The target is the tail completion protein of an uncultured Caudovirales phage.

Target sequence: MVPSTIRAEIIENLSTIADLHPFEFEPDIVVAPACIVGMLTVDYNSAMGNKHEATVPVTLVVKRISNRAGQKALDGYLASTGATSVKAAIESDPTLDGNIDALIVESATPGLYESGGISYLAYRFNVKLYA

Starting binder: GRMPKKDAKKLVKKVKKNKKKGSRFTVTVNGKTIDAEMVNYTKFKDPDSPYIPSTSKLRYKKNGKDRLMLVTAVFNDDDDDVEAFIFFDRPARQ

Here is the predicted structure of the unmutated complex.
Amino acid sequence: MVPSTIRAEIIENLSTIADLHPFEFEPDIVVAPACIVGMLTVDYNSAMGNKHEATVPVTLVVKRISNRAGQKALDGYLASTGATSVKAAIESDPTLDGNIDALIVESATPGLYESGGISYLAYRFNVKLYA
Amino acid sequence: GRMPKKDAKKLVKKVKKNKKKGSRFTVTVNGKTIDAEMVNYTKFKDPDSPYIPSTSKLRYKKNGKDRLMLVTAVFNDDDDDVEAFIFFDRPARQ
């Protein structure tokens, strides 16, 4: 399991979503909507032999919702299917070009993303990796 | 990984001049000159921000094999405040 390769593969999967640009943690400049692939947390004790598990946070950063179009866009990012689904995009290549056995996007949790002294509405997608 | 700001500015300028699919140009990455071909360029202009996020997928050759490079960047209109990340990926196959 090579963390930089895993992040790059997830970023490539996310790059298929129109108008949502992926970056890795920690960008200095954030323009919503954005998707930020964070650092892996690796669990060395989760399997016998050389198999490991890991998680990686993928943070969707959005503008504050002020109209129906903005709410519809956010709902599309959060949906389990569809052309703008963050989960569907990440899972579109669930072995990350054979670098892992499988992944699954387990959850998306609302929160705040802080950058440059500004708080953005965000959703953190928890991506579980089996290597 | 994140590019040094000087290199990010040069790359963003070259990409913006060569955004049409099939355009060929040279880029310098880690002191090496790479002959690149634009595969896909996207950007999103947000009227509420002076910054424009963009994503570029570039094809290049390494050891006789086609490879892909993904560049994600944010820039302003004058390209004087730029941040870019470059990701080298698997052989270009599909």

All structures and outcomes described here are computed predictions, not experimental measurements.

## Trial 1

The likely effect of Pro53Ala + Ser54Gly + Phe85His is that binding gets much weaker. In the starting binder, Pro53 rests against target His21 and Val31, Ser54 only grazes His21, and Phe85 lies against target Phe23, Glu24 and Pro27. The variant has no reliable bound pose to inspect. A more polar ring at 85 or a flexible glycine in a strand could be responsible, but the effects cannot be separated.

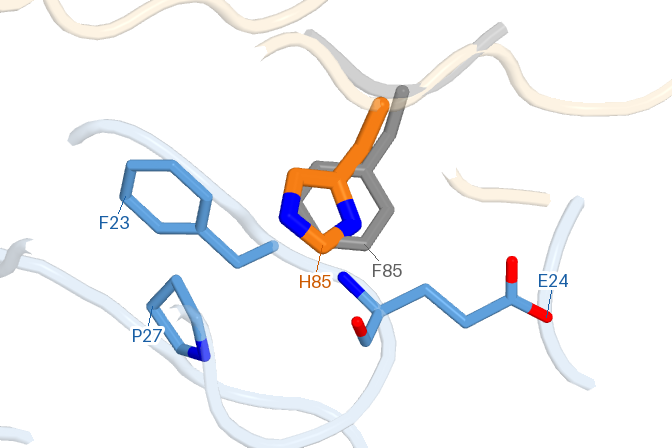
Phe85His beside target Phe23, Glu24 and Pro27, with the old side chain gray, the new one orange and target residues blue. Only one of the repeated predictions is pictured each time, with dashes for its possible hydrogen bonds; only those that persist from model to model count as bonds in the text.

## Trial 2

The Phe44Tyr + Ala92Val variant is a keeper, predicted to bind better. The ring at binder strand position 44 still meets target Asp19 and Pro33, and the tyrosine adds a hydrogen bond to target Lys63, which loses its salt bridge to binder Asp48. Loop position 92 makes no lasting contact as either residue, so the new hydrogen bond is the more plausible cause. Both mutations carry forward.

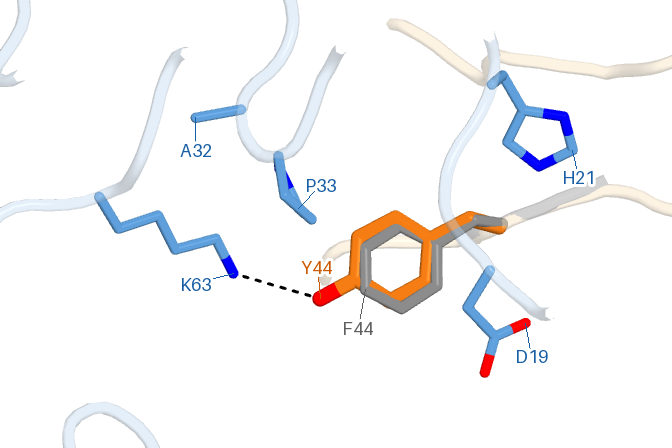
Phe44Tyr with target Asp19, His21, Pro33 and Lys63.

## Trial 3

Predicted binding of Val74Leu + Asp81Phe + Phe85Tyr shows a large loss relative to the best design so far. Binder Val74 fits against target Phe23 and Ile29, Asp81 skims Ile29, and Phe85 covers the neighboring patch. All three replacements are larger and may crowd this surface, though no dependable pose emerges to confirm it.

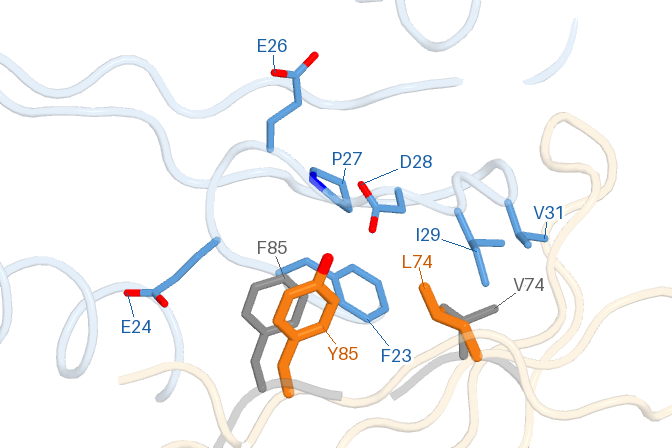
Phe85Tyr and Val74Leu, overlaid on the earlier design's pose, near target Phe23, Pro27 and Ile29.

## Trial 4

In terms of modelled binding, Lys43Glu + Tyr44Thr + Ile86Asn is an improvement over the best design so far. Binder Thr44 gives up the tyrosine's bond to target Lys63 but hydrogen-bonds to His21 and still touches Pro33. Position 43 stays at the fringe. Where Ile86 had no regular partner, Asn86 lies against target Phe23 and hydrogen-bonds to the Glu24 backbone.

Binder Phe88 also gains contact with target Ile11 and Phe23, while a few contacts from binder positions 55, 70 and 74 disappear. This suggests that the binder's fifth strand, which holds 86 and 88, settles differently, with small polar side chains reaching the target's hydrogen-bonding groups. All three mutations are kept.

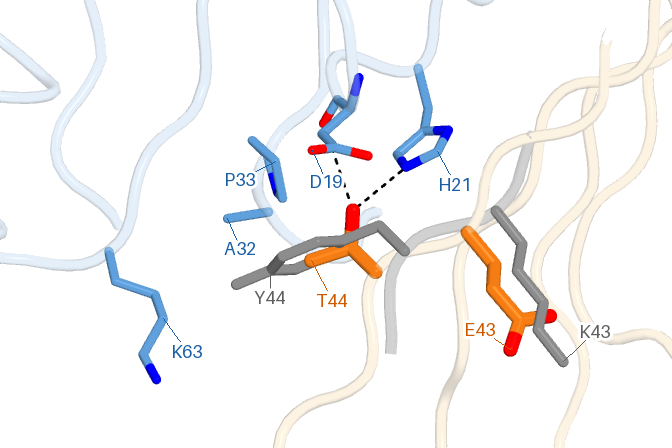
Tyr44Thr and Lys43Glu near target Asp19, His21, Pro33 and Lys63.

## Trial 5

The Pro53Ala + Thr72Val + Glu83Gln combination compromises predicted affinity. Binder Ala53 retains the proline's contacts and adds a backbone hydrogen bond to target His21, while Gln83 keeps target Ile29 and bonds to the Asp28 backbone. Val72 still touches target Pro22 and Phe23 but lacks the hydroxyl with which threonine bonds to the Pro22 backbone. That loss is a plausible cause, since an equally sized nonpolar group cannot satisfy a backbone polar atom.

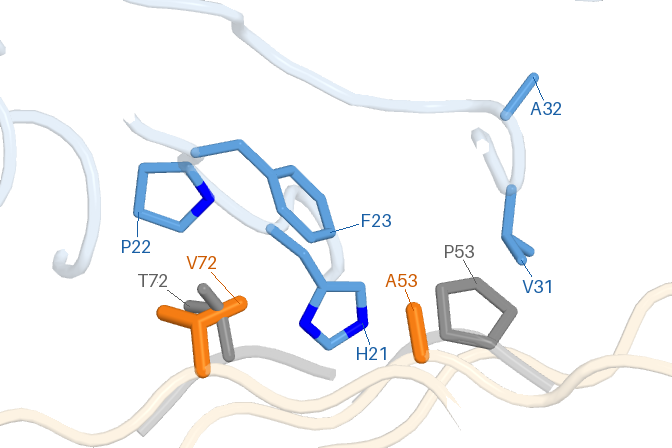
Thr72Val and Pro53Ala with target His21, Pro22, Phe23 and Val31.

## Trial 6

With Leu11Ile + Pro53Ala, binding likely gets stronger. Binder position 11 sits in a helix, without steady target contact before or after. Ala53 touches target His21 and Val31 as proline did, and may suit a strand better because it frees a backbone NH. Elsewhere, binder Lys5 replaces Arg2 as the salt-bridge partner of target Asp28, and Arg2 settles against target Phe25.

Both mutations carry forward. Since Pro53Ala appears here too, the losses in trials 1 and 5 probably come from its companions.

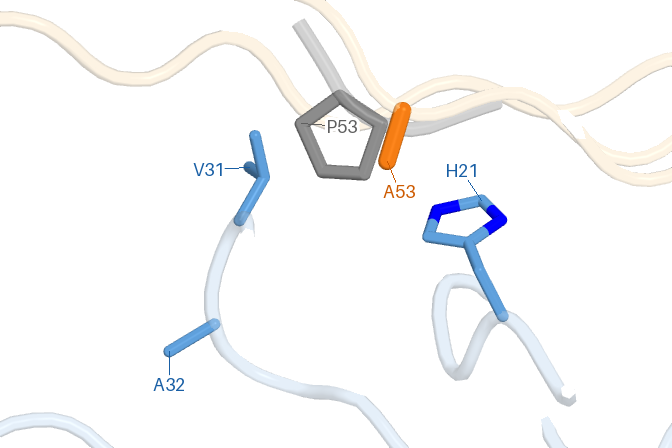
Pro53Ala beside target His21, Val31 and Ala32.

## Trial 7

The Glu83Leu + Phe88Tyr variant is one to drop, with weaker predicted binding. Binder Leu83 reaches only target Ile29, as glutamate did. Phe88 sits against Ala8 and Ile11 of the target's helix and against Glu24; tyrosine keeps the first two and loses the third. Its hydroxyl may fit poorly in this largely nonpolar spot. The salt bridge from binder Lys5 also disappears.

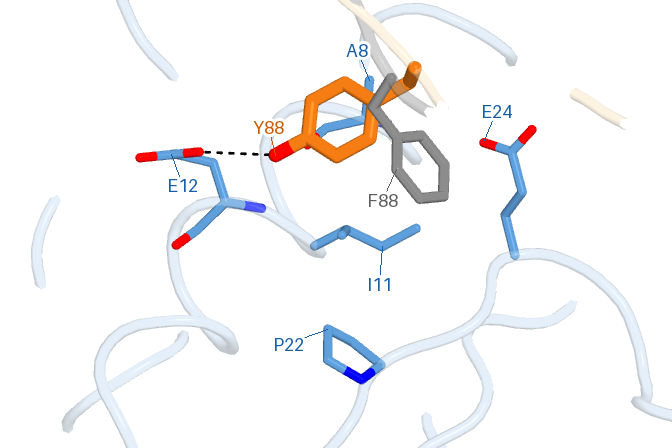
Phe88Tyr with target Ala8, Ile11 and Glu24.

## Trial 8

For Arg2Tyr + Ser54Ala, computed binding falls below that of the best design so far. Binder Tyr2 leans on target Phe25 as arginine did, and position 54 still only brushes target His21. These direct contacts do not explain the loss, although removing a positive charge near an acidic target loop may matter.

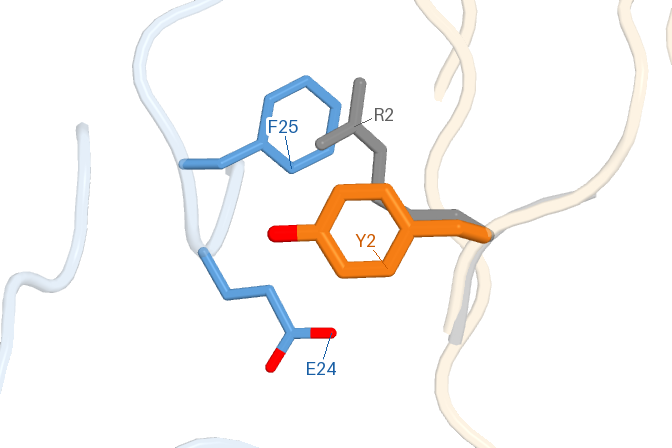
Arg2Tyr next to target Glu24 and Phe25.

## Trial 9

In predicted binding, Glu83Asp + Arg93His is a large step backward. Binder Asp83 preserves the contact with target Ile29. Binder Arg93, in the C-terminal loop, forms salt bridges with target Glu9 and Asp93, hydrogen-bonds to Asn13 and the Glu9 backbone, and lies against Glu12 and Asp97. Histidine, shorter and mostly uncharged, keeps only Asp97. Losing this network in such an acidic patch probably accounts for much of the drop.

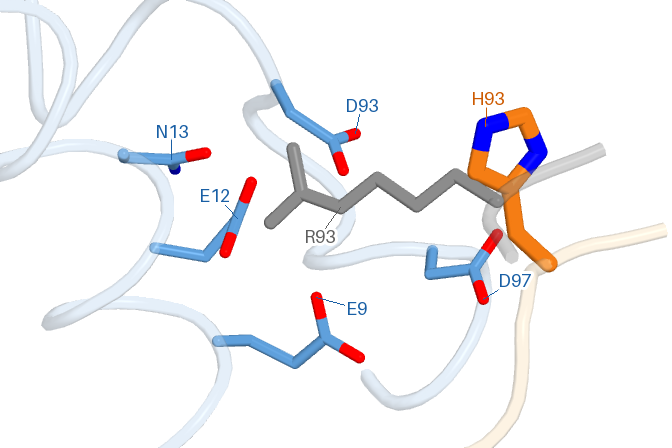
Arg93His with target Glu9, Glu12, Asn13, Asp93 and Asp97.

## Trial 10

The Asp46Tyr + Ala73Ile pair lowers modelled affinity. In a binder loop, Tyr46 touches target Val31 and Lys63 and hydrogen-bonds to the Ala32 backbone, but sacrifices the aspartate's salt bridge to Lys63. Binder position 73 loses its faint contact with target Phe23. The charge pair may be worth more than the added packing, though Ile73 could also contribute.

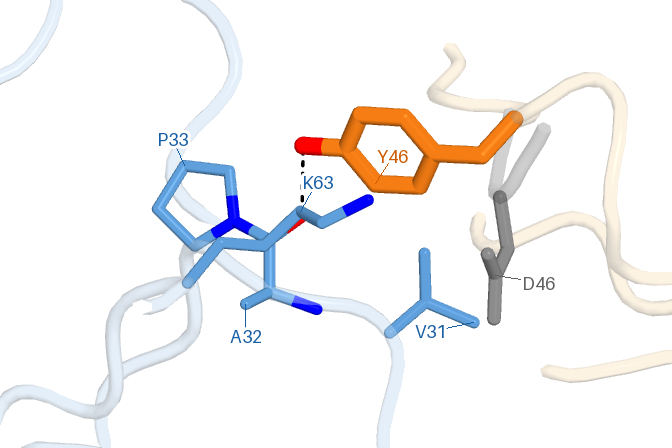
Asp46Tyr with target Val31, Ala32 and Lys63.

## Trial 11

The expected effect of Ala84Val + Phe88Tyr is weaker binding. Binder Ala84 nestles among target Phe23, Phe25 and Pro27, and valine loses all three, suggesting room for little more than a methyl group. Binder Tyr88 again misses target Glu24. Both variants carrying it fare worse, although neither tests it alone.

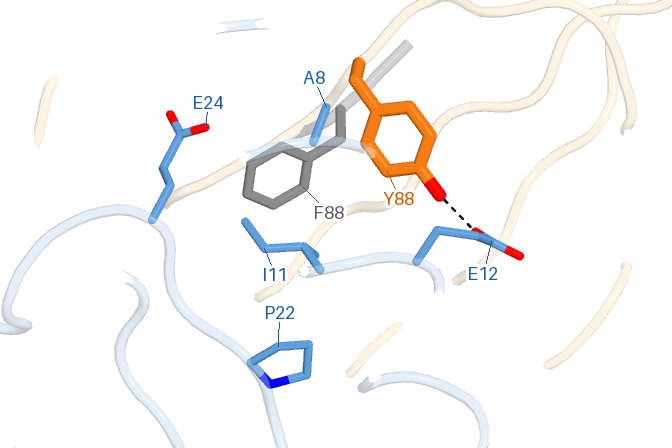
Phe88Tyr beside target Ala8, Ile11 and Glu24.

## Trial 12

The Thr44Asp + Glu83Ser variant is set aside, as it is predicted to bind worse. In the best design so far, binder Thr44 hydrogen-bonds to the target's Asp19 backbone, bonds to His21 through both side chain and backbone, and touches Val31. Aspartate retains just one bond to His21 and brings negative charge toward Asp19, a likely reason for the loss. Binder Ser83 still meets target Ile29.

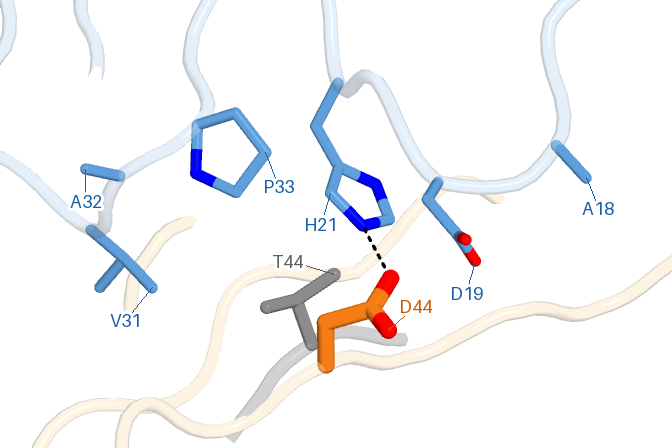
Thr44Asp with target Asp19, His21 and Val31.

## Trial 13

When Arg2Trp + Thr42Gln + Asn86Tyr is modelled, binding shows a loss relative to the best design so far. Binder Trp2 leaves target Phe25, while Gln42 gains a hydrogen bond to the target's Asp19 backbone. Binder Asn86 lies against target Phe23 and Phe25 and bonds to both the backbone and side chain of Glu24; tyrosine keeps none of this. The large rings seem unable to take over from the polar residues they replace.

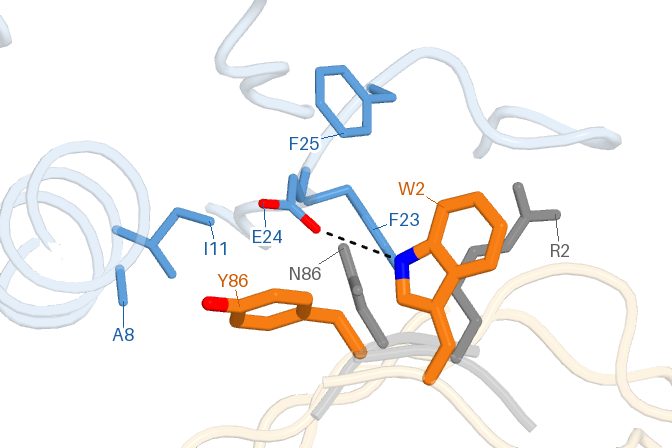
Asn86Tyr and Arg2Trp near target Phe23, Glu24 and Phe25.

## Trial 14

For computed binding, Lys5Phe + Leu70Val + Arg93Ala is a major setback. Binder Phe5 cannot form the salt bridge to target Asp28, the shorter Val70 no longer reaches target Ile11 and Ser15, and Ala93 loses the arginine's whole network. Three separate points of attachment vanish together, so their shares of the loss are unknown.

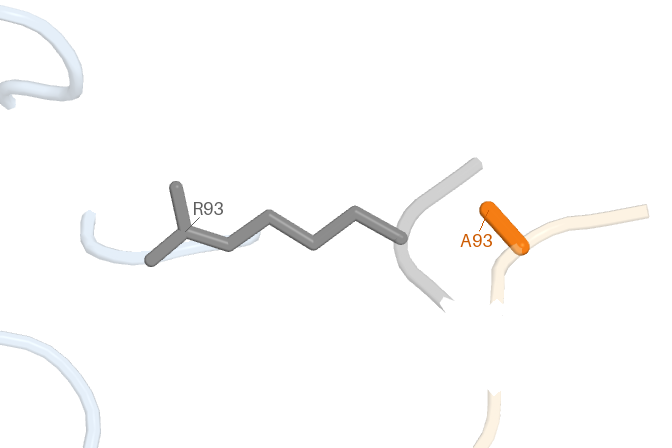
Arg93Ala, with the old binder overlaid on the new pose and no target residue near enough to draw.

## Trial 15

The Arg2Leu + Ala53Ser pair reduces predicted affinity. Binder Leu2 still touches target Phe25, and Ser53 keeps target His21 and Val31 while adding a backbone hydrogen bond to His21. The contacts offer no clear explanation. As in trials 8 and 13, however, the positive charge at position 2 is gone.

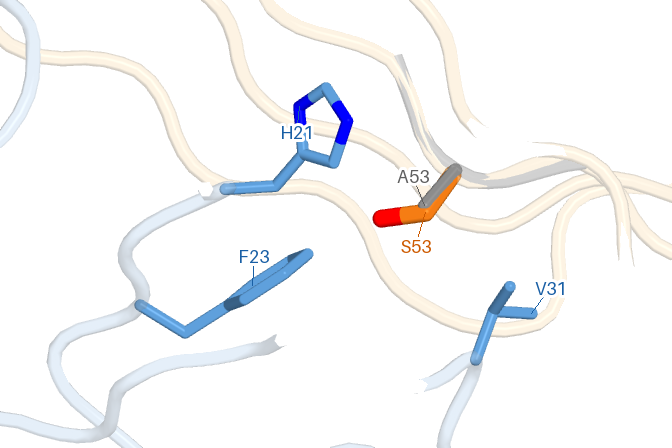
Ala53Ser with target His21, Phe23 and Val31.

## Trial 16

Tyr51His + Ala73Ser likely leaves binding neither stronger nor weaker. Binder His51 rests on target Ile29 as tyrosine did, and Ser73, like alanine, hardly reaches target Phe23. Binder Val74 loses Ile29 without evident cost. Both strand positions seem to tolerate these modest changes, but neither mutation is adopted.

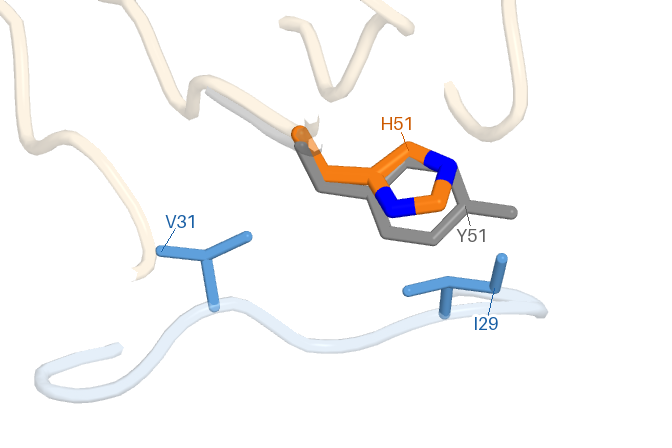
Tyr51His beside target Ile29 and Val31.

## Trial 17

The Lys57Glu + Arg93Leu variant is a discard, predicted to bind far worse. Binder Glu57 turns a salt bridge with target Glu12 into a meeting of like charges. Binder Leu93 only grazes target Asp97 and has no polar group to offer. Both mutations remove positive charge facing the target's acidic helix, which probably explains the large loss.

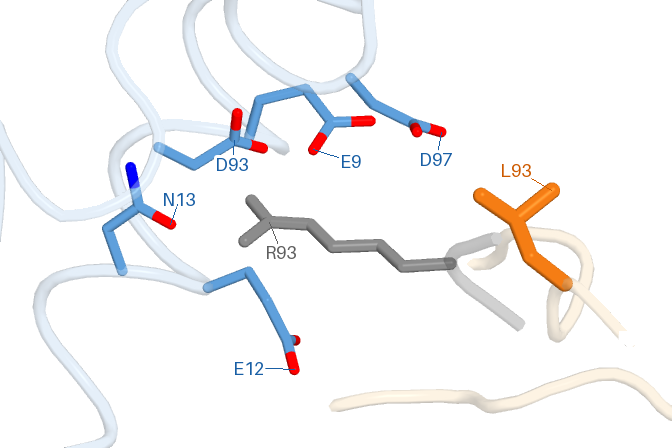
Arg93Leu with target Glu9, Glu12, Asn13, Asp93 and Asp97.

## Trial 18

Modelled binding of Ala73Lys + Asn86Asp is at parity with the best design so far. Binder Lys73 stays marginal to target Phe23. Binder Asp86 keeps the contacts with target Phe23 and Phe25 and the bond to the Glu24 backbone, though it loses the side-chain bond and places like charges together. Compared with Tyr86, this suggests that compact, polar shape matters more here than neutrality. Neither mutation is kept.

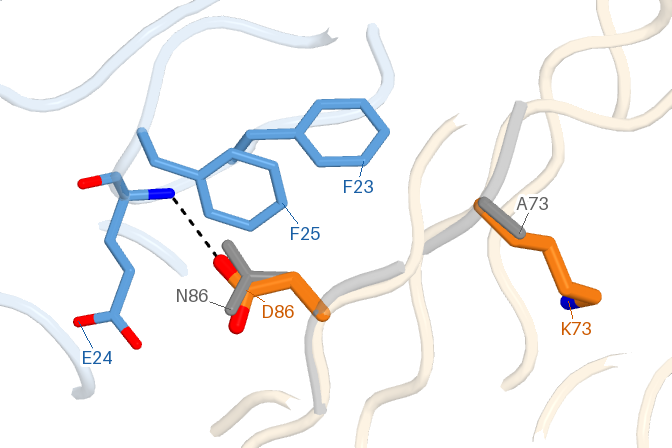
Asn86Asp and Ala73Lys with target Phe23, Glu24 and Phe25.

## Trial 19

In expected binding, Glu83Ile + Arg93Ile is a long step backward. Binder Ile83 maintains the contact with target Ile29, but Ile93 touches only target Asp97, without salt bridges or hydrogen bonds. All four variants that replace binder Arg93 fare far worse, whatever accompanies the change, which points strongly to this arginine.

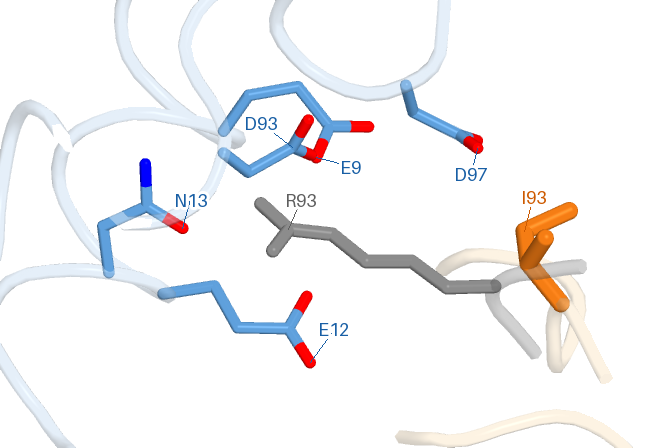
Arg93Ile with target Glu9, Glu12, Asn13, Asp93 and Asp97.

## What this target wants from a binder

The best design overall comes from trial 6 and is predicted to bind far better than the start. It carries Leu11Ile + Lys43Glu + Tyr44Thr + Pro53Ala + Ile86Asn + Ala92Val, with position 44 having begun as phenylalanine.

Final binder: GRMPKKDAKKIVKKVKKNKKKGSRFTVTVNGKTIDAEMVNYTETKDPDSPYIASTSKLRYKKNGKDRLMLVTAVFNDDDDDVEAFNFFDRPVRQ

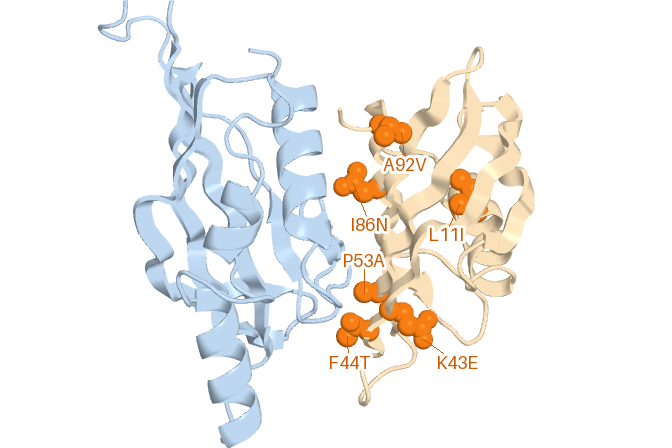
The final complex, with the target pale blue, the binder pale orange and side chains that differ from the start as orange spheres.

The predictions favor complementary charges. Binder Arg93, Arg90 and Lys57 face the acidic patch around target Glu9 and Glu12, Lys5 pairs with target Asp28, and Asp46 with target Lys63. Arg2 also appears worth keeping.

Along target residues 19 to 25, they favor small hydrogen-bonding side chains: binder Thr44, Thr55, Thr72 and Asn86, with aspartate tolerated at 86. Nonpolar contacts call for a close fit, with binder Ala53 against target Val31, Val74 and Ala84 around Phe23, and Leu70 and Phe88 against Ile11. Binder position 51 accepts either tyrosine or histidine.

Above all, the predictions argue against replacing binder Arg93. With less certainty, because mutations come in groups, they disfavor added bulk at 84 and 86, tyrosine at 88, negative charge at 44 or 57, and loss of the hydroxyl at 72. No replacement of Glu83 appears in an improved design.